# Side-chain replacements in a minibinder for a Nocardia carrier domain protein

Target, a carrier domain-containing protein from Nocardia: MTQSTEIDADIRDAMVDIVAGVLELDAAEISWNGDFREDYDADSLQGIQILAALERRFGIIISPERLPEMVTLASTYALVLEALAEAGGGNGAR

Starting binder, 85 residues: DRDDDEALLKILKEVVEILEKRVERLKKKGDADDEEIEEVKRILEKLKRKVDSDDPDAFDFVIDLIKRLVDLLEEVKRDDKDDDD

Here is the predicted structure of the unmutated complex.
């Protein structure tokens, strides 16, 4: 059990660094379920900056329509995983 | 046709307001090249029109414009210092 459910630490750490950098916080200040807007006073431009930075870092495309889902590190991580799966699936792994 | 479109539209309208304030600040500093400021303003006006149209088909285009504006604003902030001395 140790976990197929374990969060990928490399993805998590990179994502946290990006989010903390855009929000001008230390990575240790951001909790996994903390609300970017209510707990850290993020504004809507910072949300787009996070999306763009994630796209560059992971080589993915995140649909802008998913921006409202980028509320916490947890929900953002789910979006990154989903986008990574879509990017990796283009090779006939289907 | 979903809640995501309405939520995104709110996000985009807030971004327009934020970017307007940033452009005004750069203009007041007087450090920015006038041509770069005018390009930023033109893109901002185009962005505002697309957001005001409430057309979900334009959202991808709007996001690209916002990313462009952020990049330009960071270039303007950096480049205007290099030319003086």
């Amino acid at each position: 059990m140790t976990q197929s459910t374990e969060i990928d630490a490399d993805i998590r750490d990179a994502m946290v660094d990006i989010v903390a950098g855009v929000l001008e916080l230390d990575a240790a200040e951001i909790s996994w379920n903390g609300d970017f807007r209510e707990d850290y006073d993020a504004d809507s431009l910072q949300g787009i900056q996070i999306l763009a930075a994630l796209e560059r870092r992971f080589g993915i495309i995140i649909s802008p329509e998913r921006l409202p889902e980028m509320v916490t590190l947890a929900s953002t991580y789910a979006l990154v995983l989903e986008a990574l799966a879509e990017a990796g699936g283009g090779n006939g792994a289907r | 046709d979903r809640d995501d479109d309405e939520a995104l539209l709110k996000i985009l309208k807030e971004v327009v307001e934020i970017l307007e304030k940033r452009v005004e600040r750069l203009k007041k500093k007087g450090d920015a090249d006038d041509e770069e400021i005018e390009e930023v303003k033109r893109i901002l006006e185009k962005l505002k029109r697309k957001v005001d149209s409430d057309d979900p088909d334009a959202f991808d285009f709007v996001i690209d414009l916002i990313k462009r504006l952020v990049d330009l604003l960071e270039e303007v902030k950096r480049d205007d210092k290099d030319d003086d001395d």

The site combines a nonpolar patch on the target's helices (Leu45, Ile48, Leu67, Pro64 and Pro68) with polar residues such as Asp43, Ser44, Glu55 and Glu65. The binder meets it with helix 1, including positions 7, 8, 11, 14, 15, 18 and 19, and helix 3, including positions 60, 63, 66 and 67.

All structures and binding outcomes here are computed, and none has been checked by experiment. Each step is compared with the parent, the best design up to that point.

## 1. p.Asp5Gln + p.Leu8Val + p.Glu14Asp

These replacements are predicted to boost affinity for the target. Binder Asp5 lies near the like-charged target Glu65, and neutral Gln removes that potential repulsion. Binder Leu8 contacts target Pro64, Glu65 and Leu67, while the shorter Val meets Glu65 and Pro68. Binder Asp14 keeps the hydrogen bond to target Ser44 but gives up the salt bridge to Arg37. Charge relief may contribute, though no replacement is isolated. This design becomes the parent.

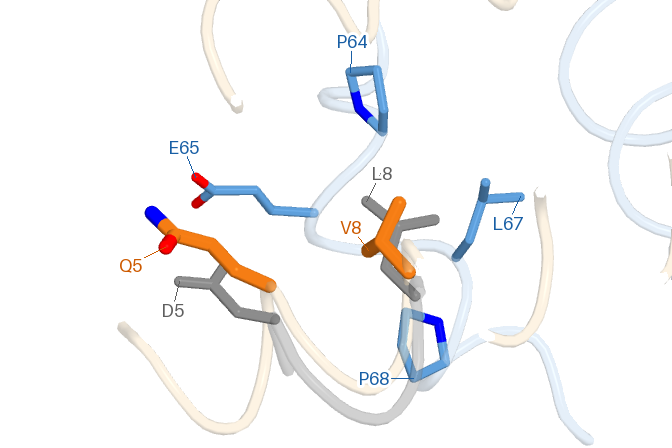
Binder p.Leu8Val and p.Asp5Gln near target Pro64, Glu65, Leu67 and Pro68, with old side chains in gray, new ones in orange and target residues in blue. In every panel, a dashed line is a polar contact in that particular model; the description keeps to bonds found in a majority of the models.

## 2. p.Val8Leu + p.Ile11Val + p.Ile63Val

This set likely makes the design a looser binder than the parent, as modelled. Binder Leu8 regains its original contacts, but Val11 only grazes target Ser44 and loses Leu67 and Pro68. Binder Val63 keeps target Pro64 and loses Ile48. Shortening both isoleucines plausibly leaves the nonpolar patch less well covered. The parent stays.

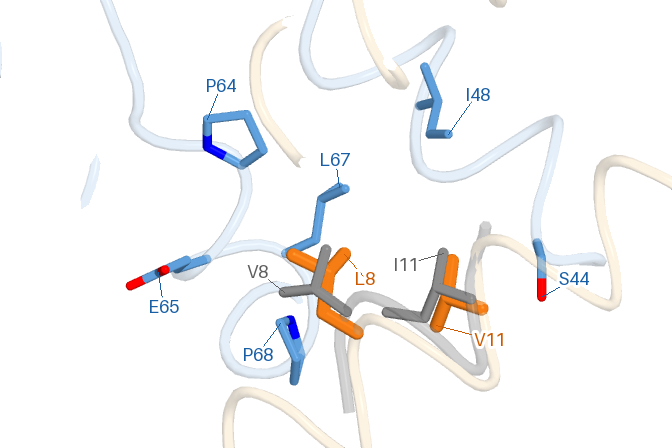
Binder p.Val8Leu and p.Ile11Val with target Ser44, Pro64, Glu65, Leu67 and Pro68.

## 3. p.Ala7Val + p.Leu19Tyr

Edited in this way, the binder is expected to bind much less strongly. In the parent, binder Ala7 rests on target Pro68 and binder Leu19 on target Leu45. Both replacements add bulk to helix 1, but the variant cannot be placed reliably on the target, so no contacts show which is responsible. Neither is kept.

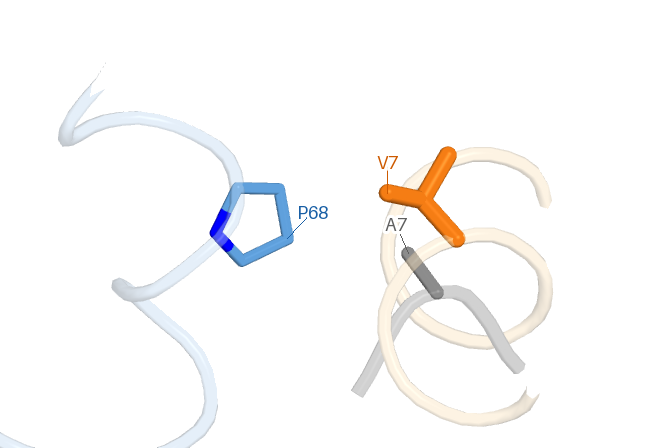
Binder p.Ala7Val beside target Pro68.

## 4. p.Leu12Phe + p.Glu74Asp

The computed outcome is no real change in binding. Binder Phe12 settles against target Ile48, which Leu12 only brushes, while Asp74 loses the faint contact of Glu74 with target Gln49. Elsewhere, binder Leu19 leaves target Leu45, and binder Asp4 approaches the like-charged target Glu69. Gains and losses may cancel, and the parent stays.

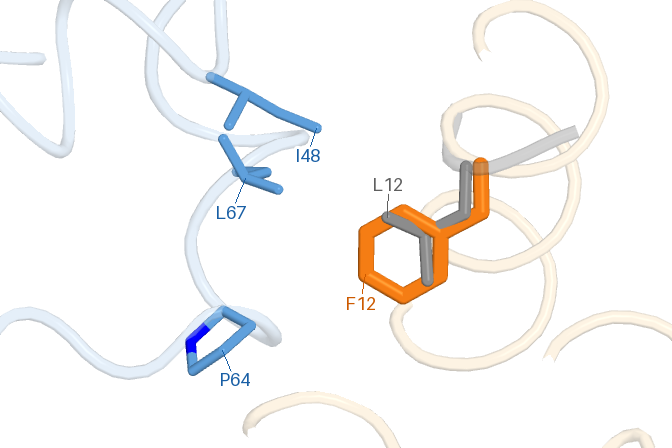
Binder p.Leu12Phe with target Ile48, Pro64 and Leu67.

## 5. p.Val8Trp + p.Ile63Leu

This binder should, by prediction, bind far less avidly than the parent. Binder Trp8 reaches target Ile48, Pro64 and Leu67 and keeps Glu65, but loses Pro68. Binder Leu63 holds target Ile48 and loses Pro64. The contacts alone do not explain so large a drop, although the bulky indole may disturb how the helices sit. Both replacements are discarded.

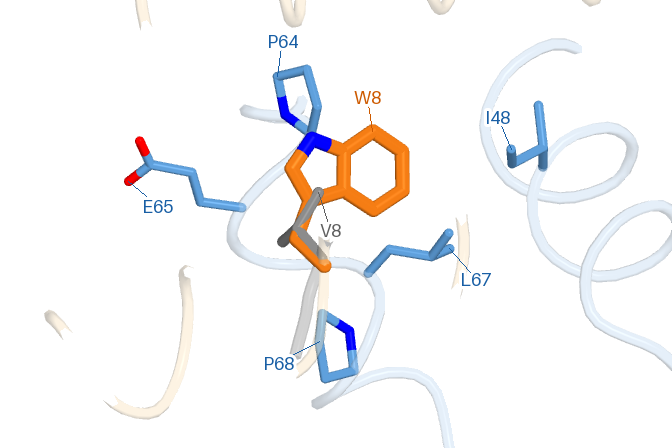
Binder p.Val8Trp with target Ile48, Pro64, Glu65, Leu67 and Pro68.

## 6. p.Leu12Ala + p.Val15Leu

What this variant does to predicted binding is reduce it sharply. In the parent, binder Leu12 lies at the edge of target Ile48, and binder Val15 sits against target Ser44 and Leu45. No dependable complex emerges for the variant. Ala12 may leave a cavity, or Leu15 may be too large for its space. The parent is retained.

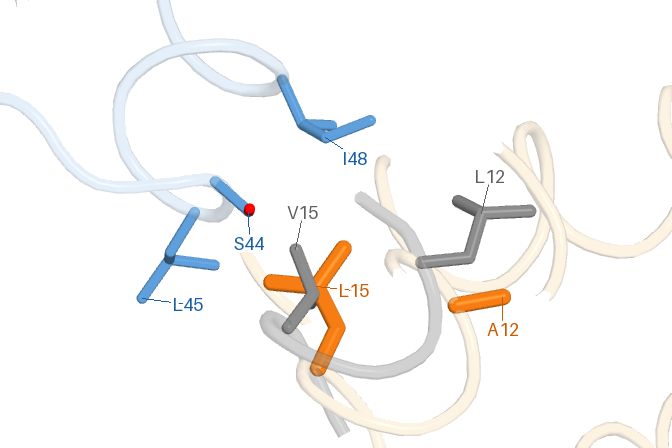
Binder p.Val15Leu and p.Leu12Ala with target Ser44, Leu45 and Ile48.

## 7. p.Leu19Met + p.Ile66Tyr

This pair severely compromises predicted affinity. Binder Leu19 and Ile66 cover target Leu45 and Ile48 in the parent, while the variant's position on the target is uncertain. Met is more flexible than Leu, and Tyr brings a ring and a hydroxyl to an aliphatic contact. Either could spoil the fit, and neither is carried forward.

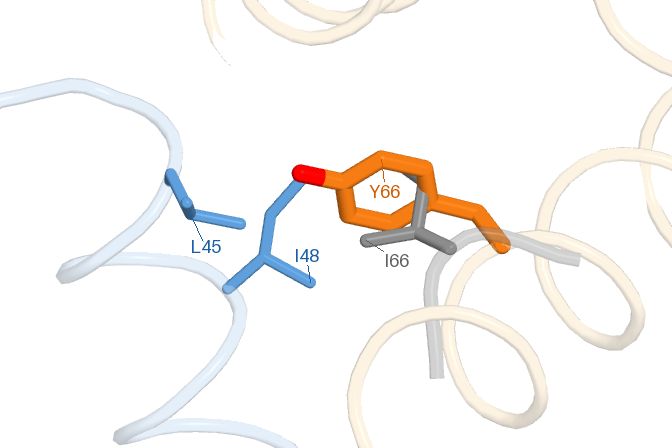
Binder p.Ile66Tyr near target Leu45 and Ile48.

## 8. p.Val8Arg + p.Val15Met + p.Leu19Trp

These replacements likely make a far looser binder, according to the prediction. Binder Arg8 puts a long, charged chain where Val meets target Glu65 and Pro68. Binder Met15 and Trp19 both enlarge side chains that face target Leu45. Crowding is a reasonable inference, but there is no trustworthy complex in which to check it. The parent stays.

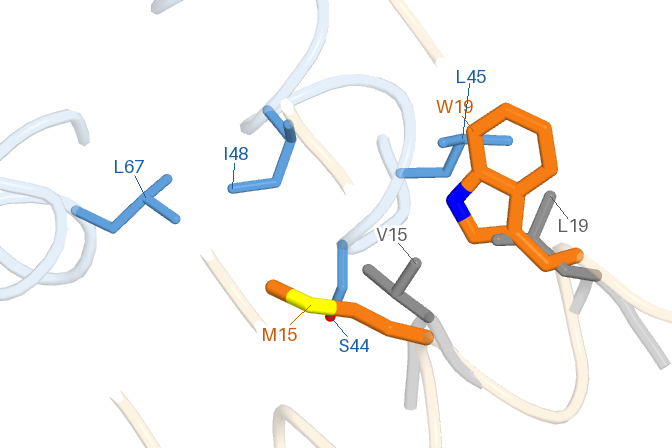
Binder p.Val15Met and p.Leu19Trp with target Ser44, Leu45, Ile48 and Leu67.

## 9. p.Val15Ile + p.Asp60Ser + p.Glu74Lys

With these edits, the binder is expected to bind much less strongly. In the parent, binder Val15 meets target Ser44 and Leu45, Asp60 meets target Pro64, and Glu74 skims target Gln49. The variant has no well-defined placement. Every enlargement of Val15 so far accompanies a large loss, which suggests a tight space, although other replacements are always present. All are dropped.

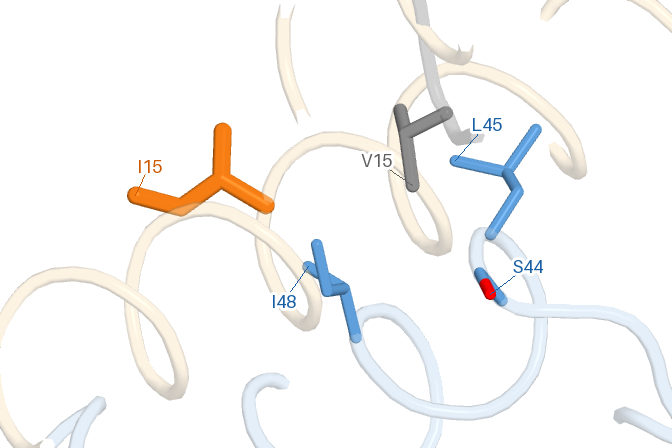
Binder p.Val15Ile, laid onto the parent's pose, with target Ser44, Leu45 and Ile48.

## 10. p.Ile18Phe + p.Val70Thr

The predicted outcome is a large loss of binding. In the parent, binder Ile18 contacts target Asp43 and Leu45, and binder Val70 also touches Leu45. The variant gives no reliable binding geometry. A rigid ring at 18 or a hydroxyl at 70 could each upset the nonpolar enclosure of Leu45. The parent is kept.

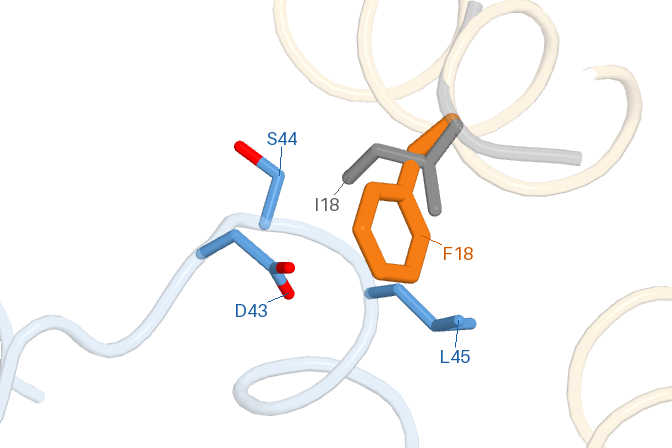
Binder p.Ile18Phe with target Asp43, Ser44 and Leu45.

## 11. p.Asp1Tyr + p.Asp14His

This binder should bind less avidly than the parent in the computed comparison. Binder position 1, in a loop, makes no lasting target contact as either residue. Binder His14 still lies against target Ser44 but lacks the hydrogen bond that Asp makes, the more likely source of the loss. Neither replacement is kept.

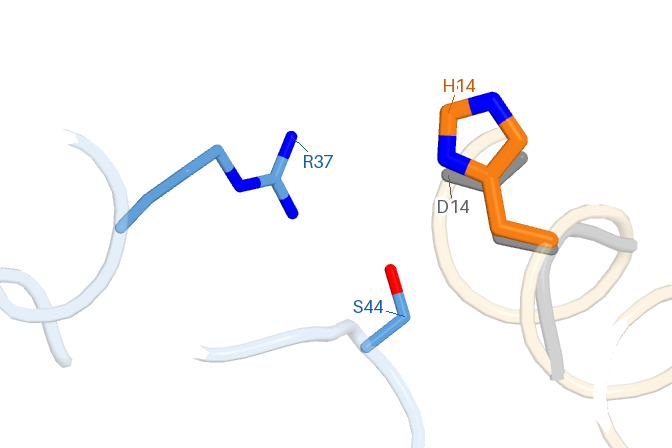
Binder p.Asp14His with target Arg37 and Ser44.

## 12. p.Leu12Phe + p.Ile63Tyr

What this variant does to predicted binding is improve it. Binder Phe12 goes beyond the glancing contact of Leu to lie against target Ile48 and Leu67. Binder Tyr63 keeps target Ile48 and Pro64, extends to Leu51 and Glu55, and forms hydrogen bonds to Glu55 and the backbone of Ala52.

Tyrosine suits a spot where nonpolar surface borders polar groups, because its ring can cover the former while its hydroxyl bonds to the latter. Phe12 brings no net gain with Asp74 in step 4, which points toward Tyr63, but the two may work together. This design becomes the parent.

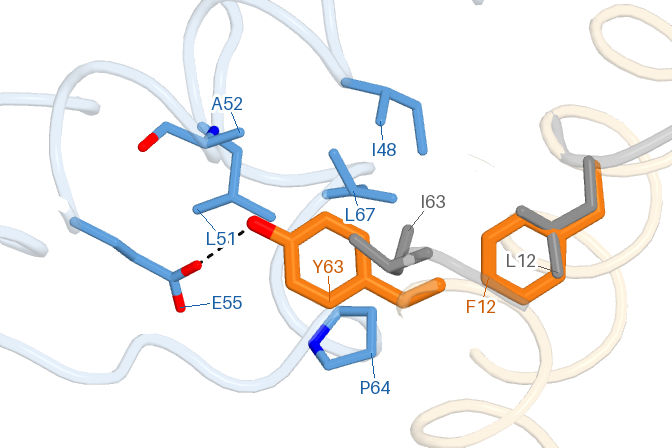
Binder p.Ile63Tyr and p.Leu12Phe with target Ile48, Leu51, Ala52, Glu55, Pro64 and Leu67.

## 13. p.Ala7Leu + p.Ile66Phe

These replacements are predicted to compromise affinity. Binder Leu7 stays on target Pro68 and binder Phe66 on target Ile48, so the extra bulk finds no new partner. Meanwhile, binder Asp60 loses target Pro64. The ring at 66 may displace helix 3, an idea consistent with the loss accompanying Tyr66 in step 7. The parent stays.

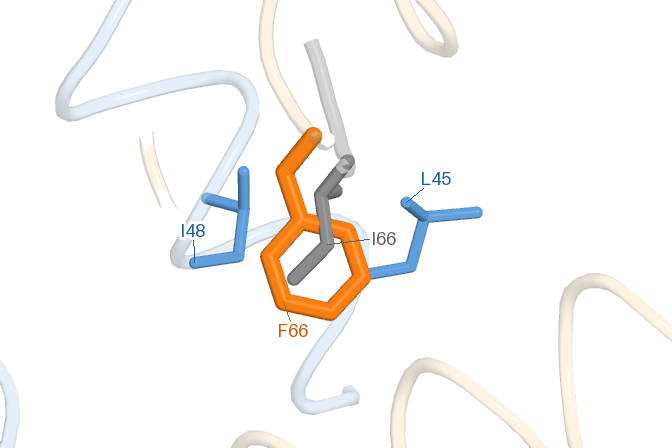
Binder p.Ile66Phe near target Leu45 and Ile48.

## 14. p.Val8Ala + p.Ile11Thr + p.Lys67Glu

This set likely yields a much looser binder, as modelled. Binder Ala8 and Thr11 remove nonpolar surface from side chains that together cover target Glu65, Leu67 and Pro68. Binder Lys67 contacts target Ala52 and forms a salt bridge with Glu55, which Glu67 would be expected to repel. The variant cannot be positioned with confidence, so these explanations remain inferences. None of the replacements is kept.

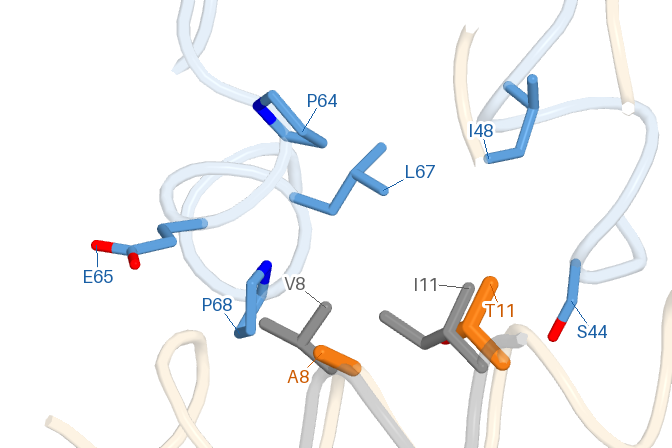
Binder p.Ile11Thr and p.Val8Ala, laid onto the parent's pose, with target Ser44, Glu65, Leu67 and Pro68.

## 15. p.Ala7Leu + p.Asp60Gln

Edited in this way, the binder is expected to bind about as strongly as before. Binder Leu7 and Gln60 keep the contacts of their predecessors, with target Pro68 and Pro64 respectively. The apparent tolerance of Leu7 makes Phe66 the likelier cause of the loss in step 13, and similarly casts suspicion on Tyr19 in step 3. The parent is retained.

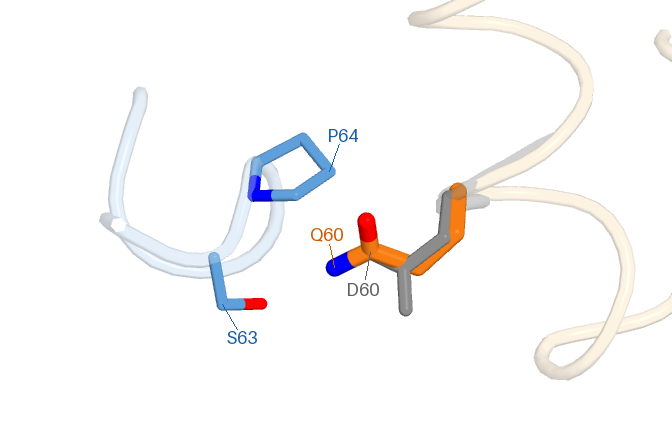
Binder p.Asp60Gln with target Ser63 and Pro64.

## 16. p.Asp14Glu + p.Asp60Gln

The computed outcome is no real change in binding. Binder Glu14 keeps the hydrogen bond to target Ser44 and restores the salt bridge to Arg37, while binder Gln60 stays on target Pro64. The salt bridge brings no evident benefit, perhaps because water competes for both charges. The parent stays.

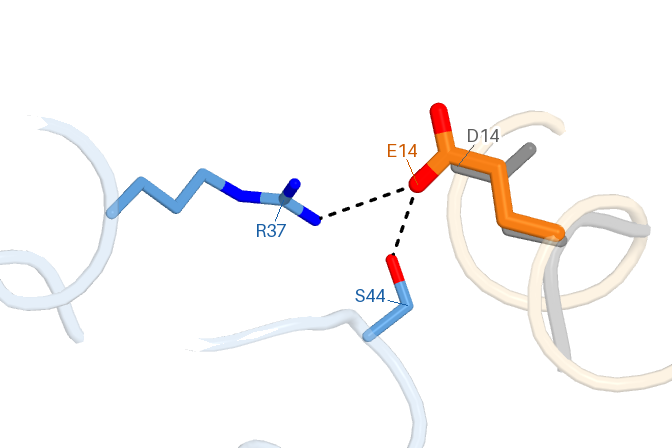
Binder p.Asp14Glu with target Arg37 and Ser44.

## The final design

The best design comes from step 12 and carries p.Asp5Gln + p.Leu8Val + p.Leu12Phe + p.Glu14Asp + p.Ile63Tyr. It is predicted to bind far better than the starting binder, and its interface is modelled with confidence.

Final sequence: DRDDQEAVLKIFKDVVEILEKRVERLKKKGDADDEEIEEVKRILEKLKRKVDSDDPDAFDFVYDLIKRLVDLLEEVKRDDKDDDD

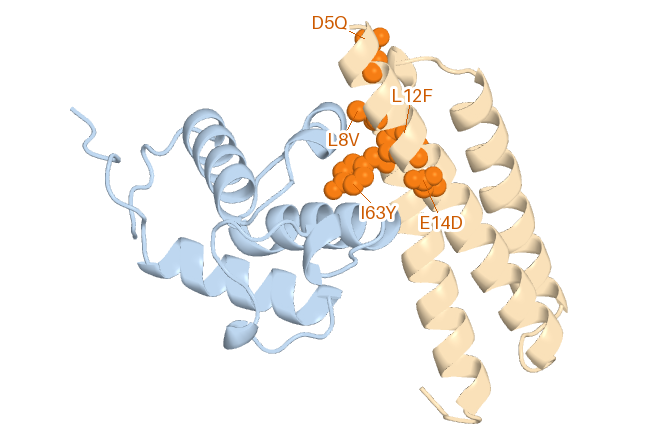
The whole final complex, with the target in pale blue, the binder in pale orange and side chains that differ from the start as orange spheres.

## What the target wants from a binder

The predictions favor close nonpolar coverage of the target's patch, with matched polar groups at its edge. On binder helix 3, they favor Tyr63 across target Ile48, Leu51 and Pro64, hydrogen bonded to Glu55 and the Ala52 backbone. Beside it, they favor aliphatic Ile66 on target Ile48 and positive Lys67 opposite Glu55.

On binder helix 1, the favored set is Val8 and Ile11 at target Pro68, Phe12 on Ile48 and Leu67, and Val15 and Ile18 at Leu45. Binder position 14 suits either Asp or Glu, bonding to target Ser44, and neutral Gln5 avoids a like charge near target Glu65. Binder position 7 appears to accept Ala or Leu, and position 60 Asp or Gln.

The predictions disfavor enlarging binder Val15 or Ile18, replacing Leu19 or Val70, shrinking Ile11 or Ile63, and placing an aromatic ring at 66. They also disfavor Trp, Arg or Ala at 8, Ala at 12, His at 14, Leu at 63 and an acid at 67. Because every step combines replacements, these preferences are inferred from groups, and are best supported where a pattern recurs, as at positions 11, 15, 19 and 66.